# A minibinder against the surface loops of a bacterial deaminase

The target was bacterial 2-iminobutanoate/2-iminopropanoate deaminase, an enzyme that clears reactive intermediates of amino acid metabolism.

Target sequence: MTRKAFSSDRTPPPAGTYSVAIQAQGLIFLSGQTPRDVHNVRHGDKPFAEQARMALDNLQAAAEAAGSSLRDAVKVSVFLKNPADAKEFDAIYAGYVGDPPPARTLTQSNFAGFDIEVDAVLLARQA

The starting design was a 63-residue minibinder: SKYTPAEIETRLRAEHARLSVIGEAVYKKGIKLSKRESRELRRGWVRVHALMRKHGVVSPDPH

Backbone model:
Amino acid sequence: MTRKAFSSDRTPPPAGTYSVAIQAQGLIFLSGQTPRDVHNVRHGDKPFAEQARMALDNLQAAAEAAGSSLRDAVKVSVFLKNPADAKEFDAIYAGYVGDPPPARTLTQSNFAGFDIEVDAVLLARQA
Amino acid sequence: SKYTPAEIETRLRAEHARLSVIGEAVYKKGIKLSKRESRELRRGWVRVHALMRKHGVVSPDPH
């Protein structure tokens, strides 16, 4: 029984004790992503839509490092600083995920300096 | 080791701050980095975070 971690030059550098992506038993677990760039700068001064796209693009890059895609997501967790952004998030998010859409949790969370964090669990692609 | 644990922590926090200043200047001033410069800056972050983790130095922003 083993697990396999993945990293990518296209995601923000990990800032804590976590893997960007880790695979076990046919599933890939992605760490949460925020609107942080590959040089470790937060773009929290940008409009919500830009922050959401950056977080989702980071998450997609993590998925690709593990050989998969957000199209294969089966669970997504979304944490929003402002619950009023949920509708705008949903509209943007719809373009990243597959059909049927993943199971999802969306809730409020207090952040300093940014408006969104998002993670996912994906199906590993069959060899 | 050539350094005490306290000296290691001080040096790691100083390097974290140095990389932060560079990144913020690039972002706020719109400076374009070459591919090599971008890779080196990113690798610096990967190294400093890994050493902070190894030595139990808590990152100011672990997200």

The site consisted almost entirely of loops. The binder's first helix met target Val41, His43, Asp45 and Lys46. Its second helix lay against the proline-rich stretch from target Ser8 to Thr17 and the loop around target His39, while its tail reached target Tyr18, Arg42, Phe114 and Glu117. All the structures, and the effects judged from their interfaces, were computed rather than measured.

## The two helices

Glu24Asp/Tyr27Leu, in the first helix, was predicted to weaken binding greatly. Binder Tyr27 had rested against target Val41, His43, Asp45 and Lys46 and hydrogen-bonded to Asp45, whereas Glu24 only grazed Val41. The mutant could not be placed reliably on the target, so the lost tyrosine was the likelier cause but not a proven one.

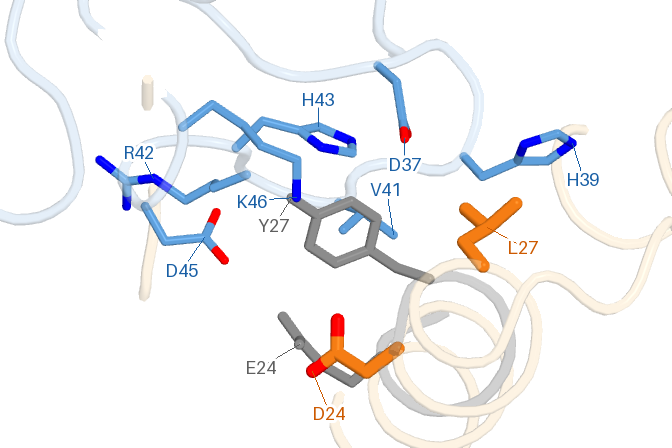
Glu24Asp/Tyr27Leu near target Val41, His43, Asp45 and Lys46, with old side chains gray, new ones orange and target residues blue. Throughout, dashed lines are the polar contacts of just the one model drawn; a bond that most other predictions lack is treated as absent in the text.

The binder with Arg42His, in the second helix, was expected to bind far more avidly than the parent sequence. The arginine had formed a salt bridge with target Asp9 and hydrogen bonds to the backbone of Ser8, Asp9 and Thr11. Histidine kept the Thr11 bond and the packing against Asp9 and Val38, and both it and binder Val46 now met target Pro13. A compact ring against proline apparently suited this loop better than a long, flexible cation. The edit was carried forward.

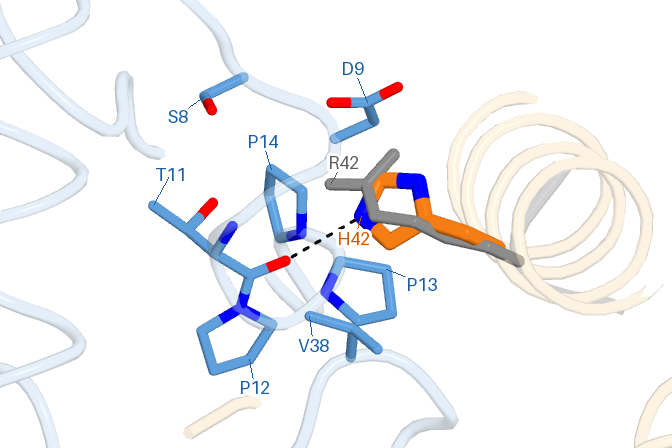
Binder Arg42His beside target Ser8, Asp9, Thr11, Pro13 and Val38.

The Glu24Arg/Tyr27Ala mutant performed worse in the predictions than the new parent sequence. Arg24 merely brushed target Val41, as the glutamate had. Ala27 still touched Val41 but was too short for His43, Asp45 and Lys46, a loss that a new hydrogen bond from binder Asp61 to target Asn40 seemingly could not offset.

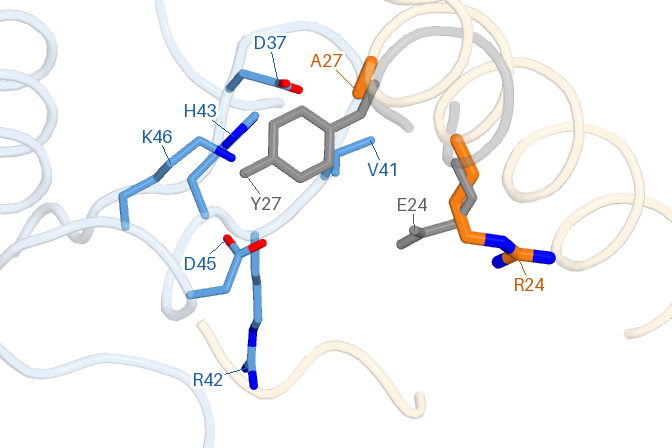
Glu24Arg/Tyr27Ala with target Val41, His43, Asp45 and Lys46.

In the modelled complex, Tyr27Asp/Leu41Gln bound much less favorably than the parent sequence. Gln41 lay against target His39 as the leucine had, but Asp27 retained only Val41, and its charge was probably unwelcome near target Asp45. Binder Lys28 also came close to the like-charged target Lys46, and binder His63 lost its hydrogen bond to target Glu117.

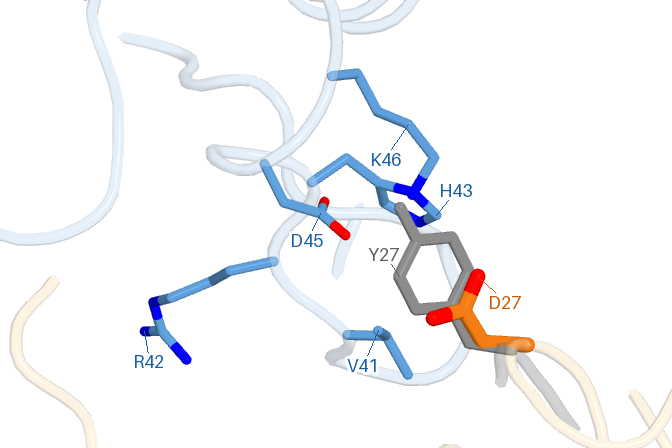
Tyr27Asp facing target Val41, His43, Asp45 and Lys46.

## Along the target loop from His39 to Lys46

With Leu33Tyr, the binder was expected to bind much less tightly. Leu33, in the loop between the helices, had lightly touched target His39. The tyrosine found no stable partner on the target, although binder Ser38 now packed against His39. These small changes did not explain so large a drop.

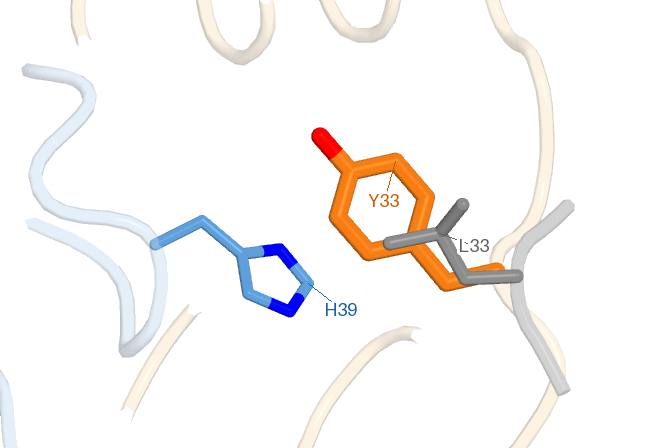
Leu33Tyr near target His39.

Tyr27Met sharply weakened predicted binding. Methionine preserved the packing against target Val41 and His43 but missed Asp45 and Lys46. In the tail, binder His63 let go of target Arg36, Phe114 and Glu117, while Asp61 and Pro62 found new contacts. As a lone edit, it suggested that a flexible hydrophobic chain could not replace the tyrosine's ring and hydroxyl.

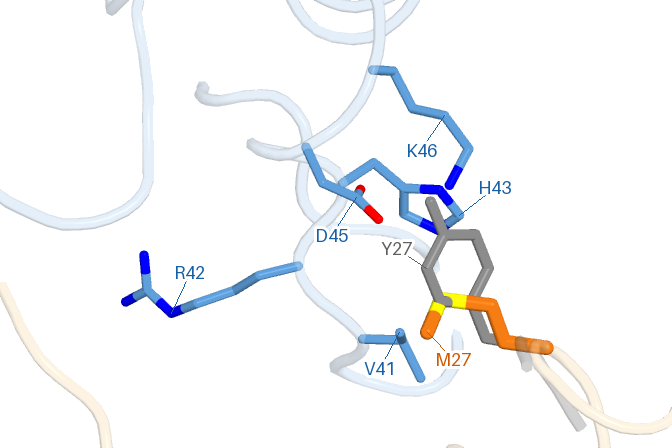
Tyr27Met alongside target Val41, His43, Asp45 and Lys46.

The Glu24Asp/Tyr27Phe binder was predicted to hold the target far less avidly than the parent sequence. No trustworthy arrangement of the complex emerged. Phenylalanine lacks the hydroxyl with which Tyr27 could bond to target Asp45, but that effect could not be separated from the shortening of residue 24.

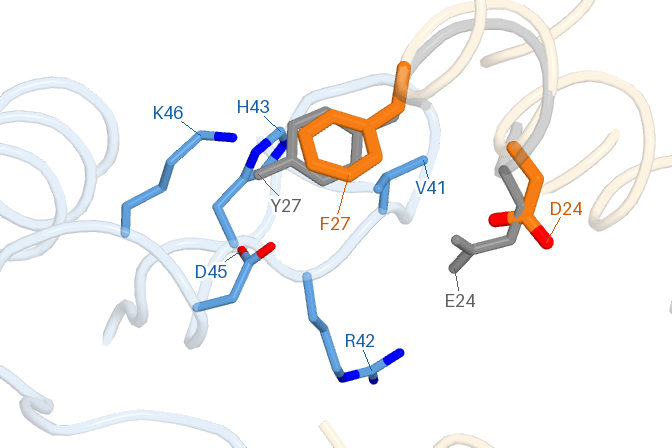
Glu24Asp/Tyr27Phe near target Val41, His43, Asp45 and Lys46.

The Leu41Ser mutant fared worse than the parent sequence in the calculations. On the second helix, the leucine's packing against target His39 gave way to a hydrogen bond from serine. Covering the imidazole was probably worth more than a polar bond for which water competes.

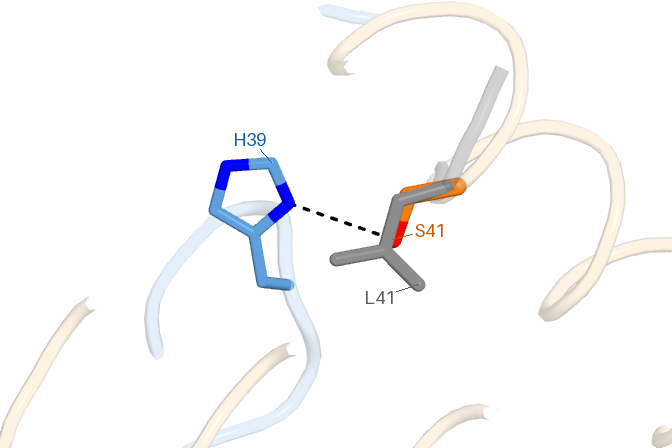
Leu41Ser beside target His39.

In simulations, Leu33Gln bound far less favorably than the parent sequence. Glutamine replaced a glancing contact with target His39 by a hydrogen bond. Since tyrosine had also done badly here, the leucine may have helped shape the binder's own loop, a role that interface contacts would not reveal.

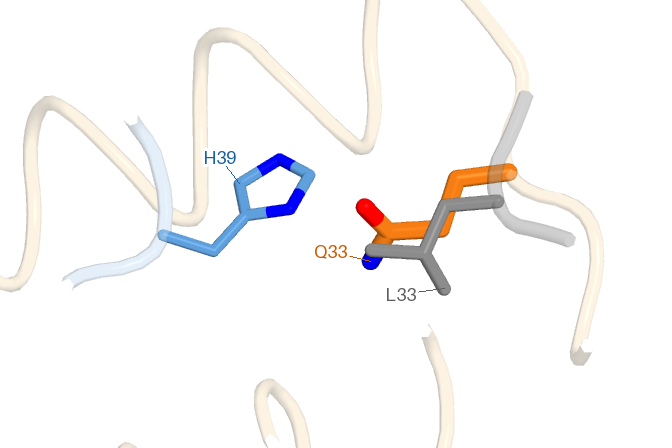
Leu33Gln with target His39.

## The second helix and the tail

With His49Phe/Ser59Ala, the binder was expected to bind more tightly. Phe49 gave up the histidine's hydrogen bond to the backbone of target Pro14 but extended its packing from Pro14 and Ala15 to Pro13 and Asn40. Binder Arg53 now bonded to the Pro14 backbone instead. Ala59, like the serine, only skimmed target Ala15. A nonpolar ring on a largely nonpolar patch was the plausible explanation, though neither edit was tested alone. Both joined Arg42His in the parent sequence.

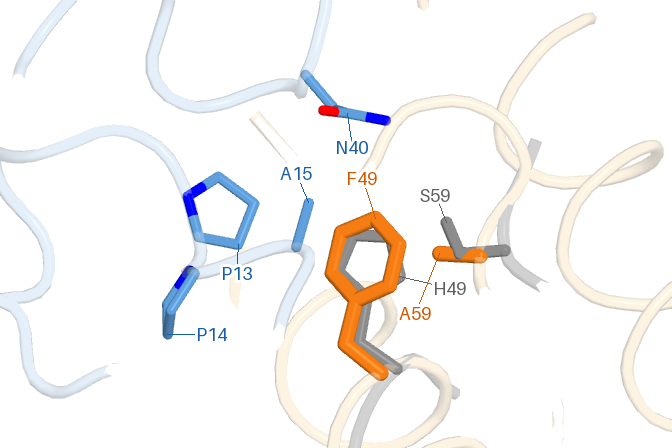
His49Phe/Ser59Ala near target Pro13, Pro14, Ala15 and Asn40.

Phe49Trp/Asp61Trp weakened modelled binding relative to that updated parent sequence. Trp49 reached the same target residues as phenylalanine, while Trp61 forfeited the salt bridge to target Arg42 and made no lasting contact. Binder Arg53 and His63 also lost their bonds to target Pro14 and Tyr18, respectively, and binder Trp45 stopped packing against target His39. The extra bulk seemed to buy little.

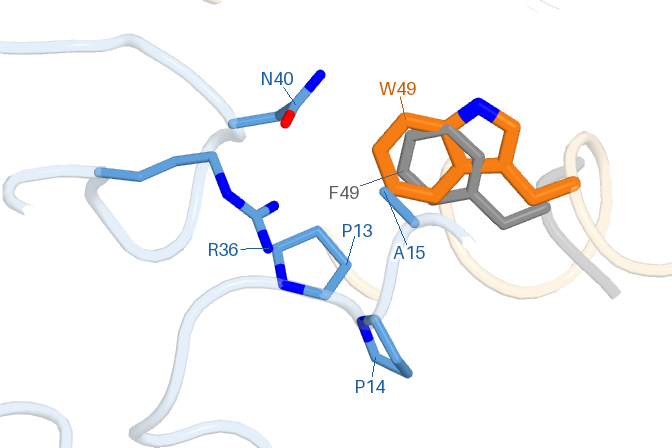
Phe49Trp among target Pro13, Pro14, Ala15, Arg36 and Asn40.

The binder with Leu33Phe/Leu41Glu was computed to bind far less avidly than the parent sequence. Both new side chains lay against target His39, and Glu41 hydrogen-bonded to it. However, binder Ser38 lost its bond to that histidine, binder His42 its bond to target Thr11, and binder Tyr27 its packing against target Asp45. Crowding around His39 may have unseated both helices.

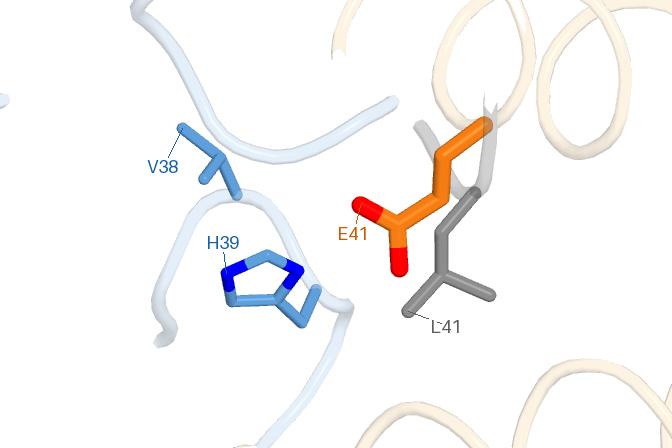
Leu41Glu next to target Val38 and His39.

The Trp45Thr mutant did worse than the parent sequence in the predictions. Threonine still touched target Pro13 and Asn40, but the tryptophan's packing against His39 and its hydrogen bond to that residue's backbone were gone. A new salt bridge from binder Arg43 to target Asp9 apparently did not make up for an indole broad enough to span both loops.

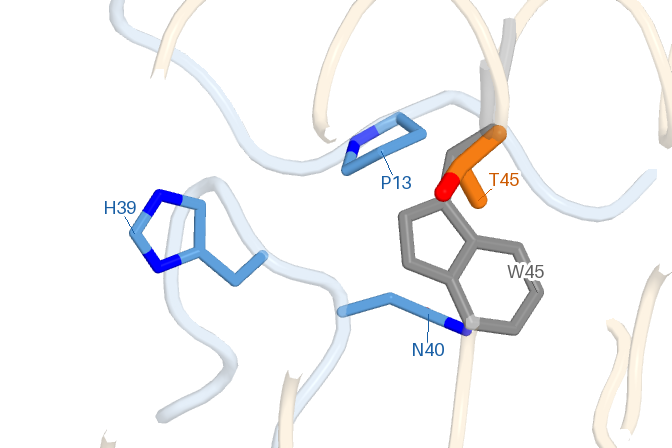
Trp45Thr with target Pro13, His39 and Asn40.

## The first helix and its neighbors at the interface

In the simulated complex, Glu24Pro/Asp61Ile bound much less favorably than the parent sequence. Pro24 made fuller contact with target Val41, but proline tends to distort a helix. Ile61 could not form the salt bridge and scarcely reached target Arg42, and binder His63 lost target Tyr18, Phe114 and Glu117. Either edit could have been responsible.

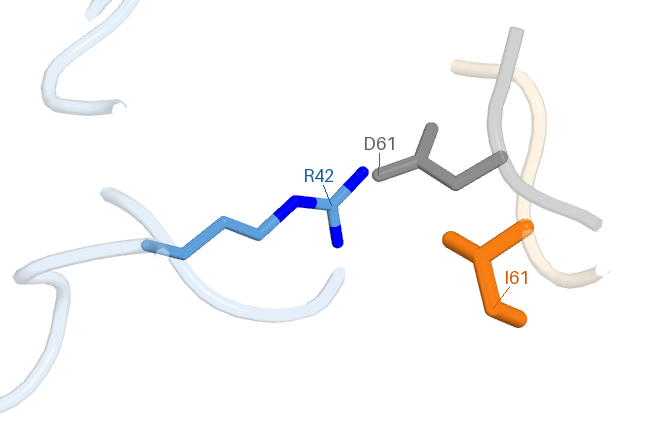
Asp61Ile beside target Arg42.

With Tyr27Phe/Pro62Ile, the binder was expected to bind far less tightly. Phe27 retained target Val41, His43 and Lys46 but lost Asp45, again pointing to the hydroxyl. Ile62, like the proline, made only marginal contacts, yet binder Asp61 lost its salt bridge, His63 its bond to target Tyr18, and Val46 its contact with target Pro13. A less rigid tail may therefore have contributed.

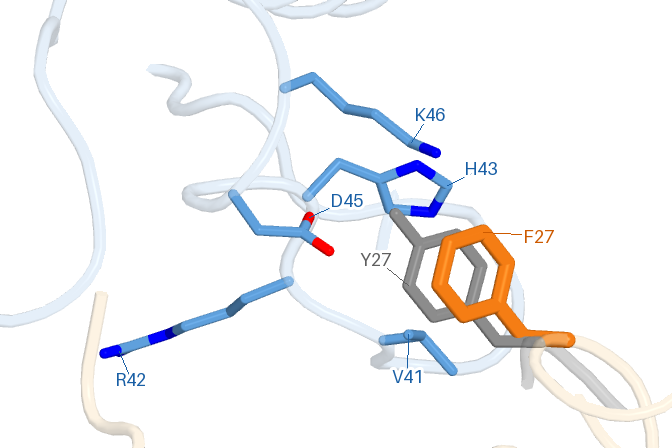
Tyr27Phe facing target Val41, His43, Asp45 and Lys46.

Tyr27Val/Trp45Ser severely weakened predicted binding. It stripped a large, hydrogen-bonding aromatic from each helix, one facing target Asp45 and the other His39. The mutant's position on the target was too uncertain to read contacts from, but the result agreed with the earlier single edits at both sites.

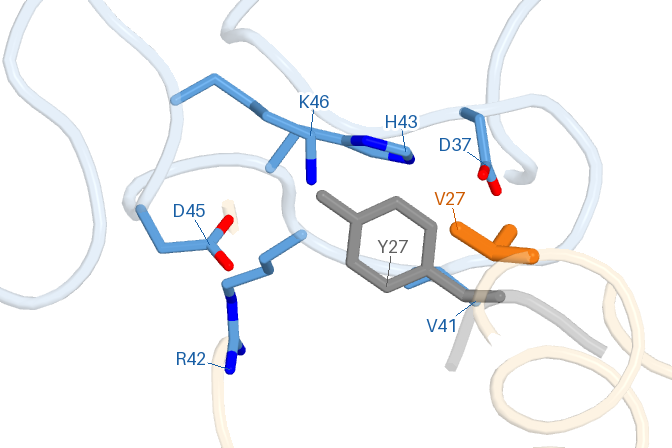
Tyr27Val near target Val41, His43, Asp45 and Lys46.

## The whole interface

The best design was Arg42His/His49Phe/Ser59Ala, predicted with a confident interface to bind far better than the start.

Final sequence: SKYTPAEIETRLRAEHARLSVIGEAVYKKGIKLSKRESRELHRGWVRVFALMRKHGVVAPDPH

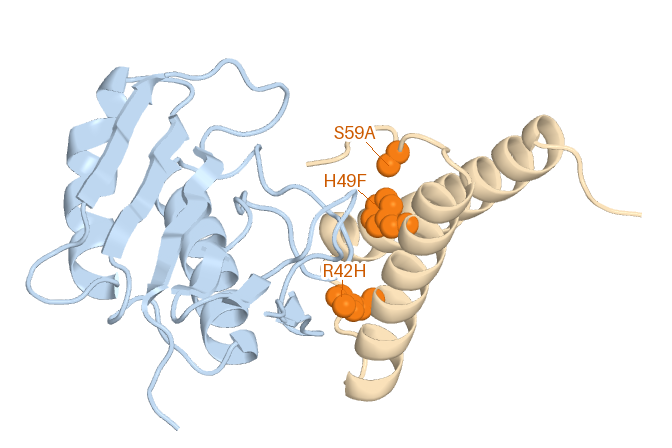
The final complex, with the target pale blue, the binder pale orange and the Arg42His/His49Phe/Ser59Ala side chains as orange spheres.

The predictions favored rings laid against this target's loops. On the binder, that meant tyrosine at 27, packing from target Val41 to Lys46 and bonding to Asp45, with histidine at 42, tryptophan at 45 and probably phenylalanine at 49 gathered around target Pro13. Near target His39, they favored leucines at binder positions 33 and 41. An acidic residue at 61 appeared useful opposite target Arg42, although it was never changed alone. Binder Ser38, Arg53 and His63 supplied further hydrogen bonds but went untested.

The changes to avoid, by these predictions, were replacing binder Tyr27 or Leu33, shrinking Trp45, making position 41 polar, and perhaps adding bulky hydrophobic residues to the tail. Every mutant that introduced a hydrogen bond to target His39 fared worse, so preserving the packing there looked the better choice.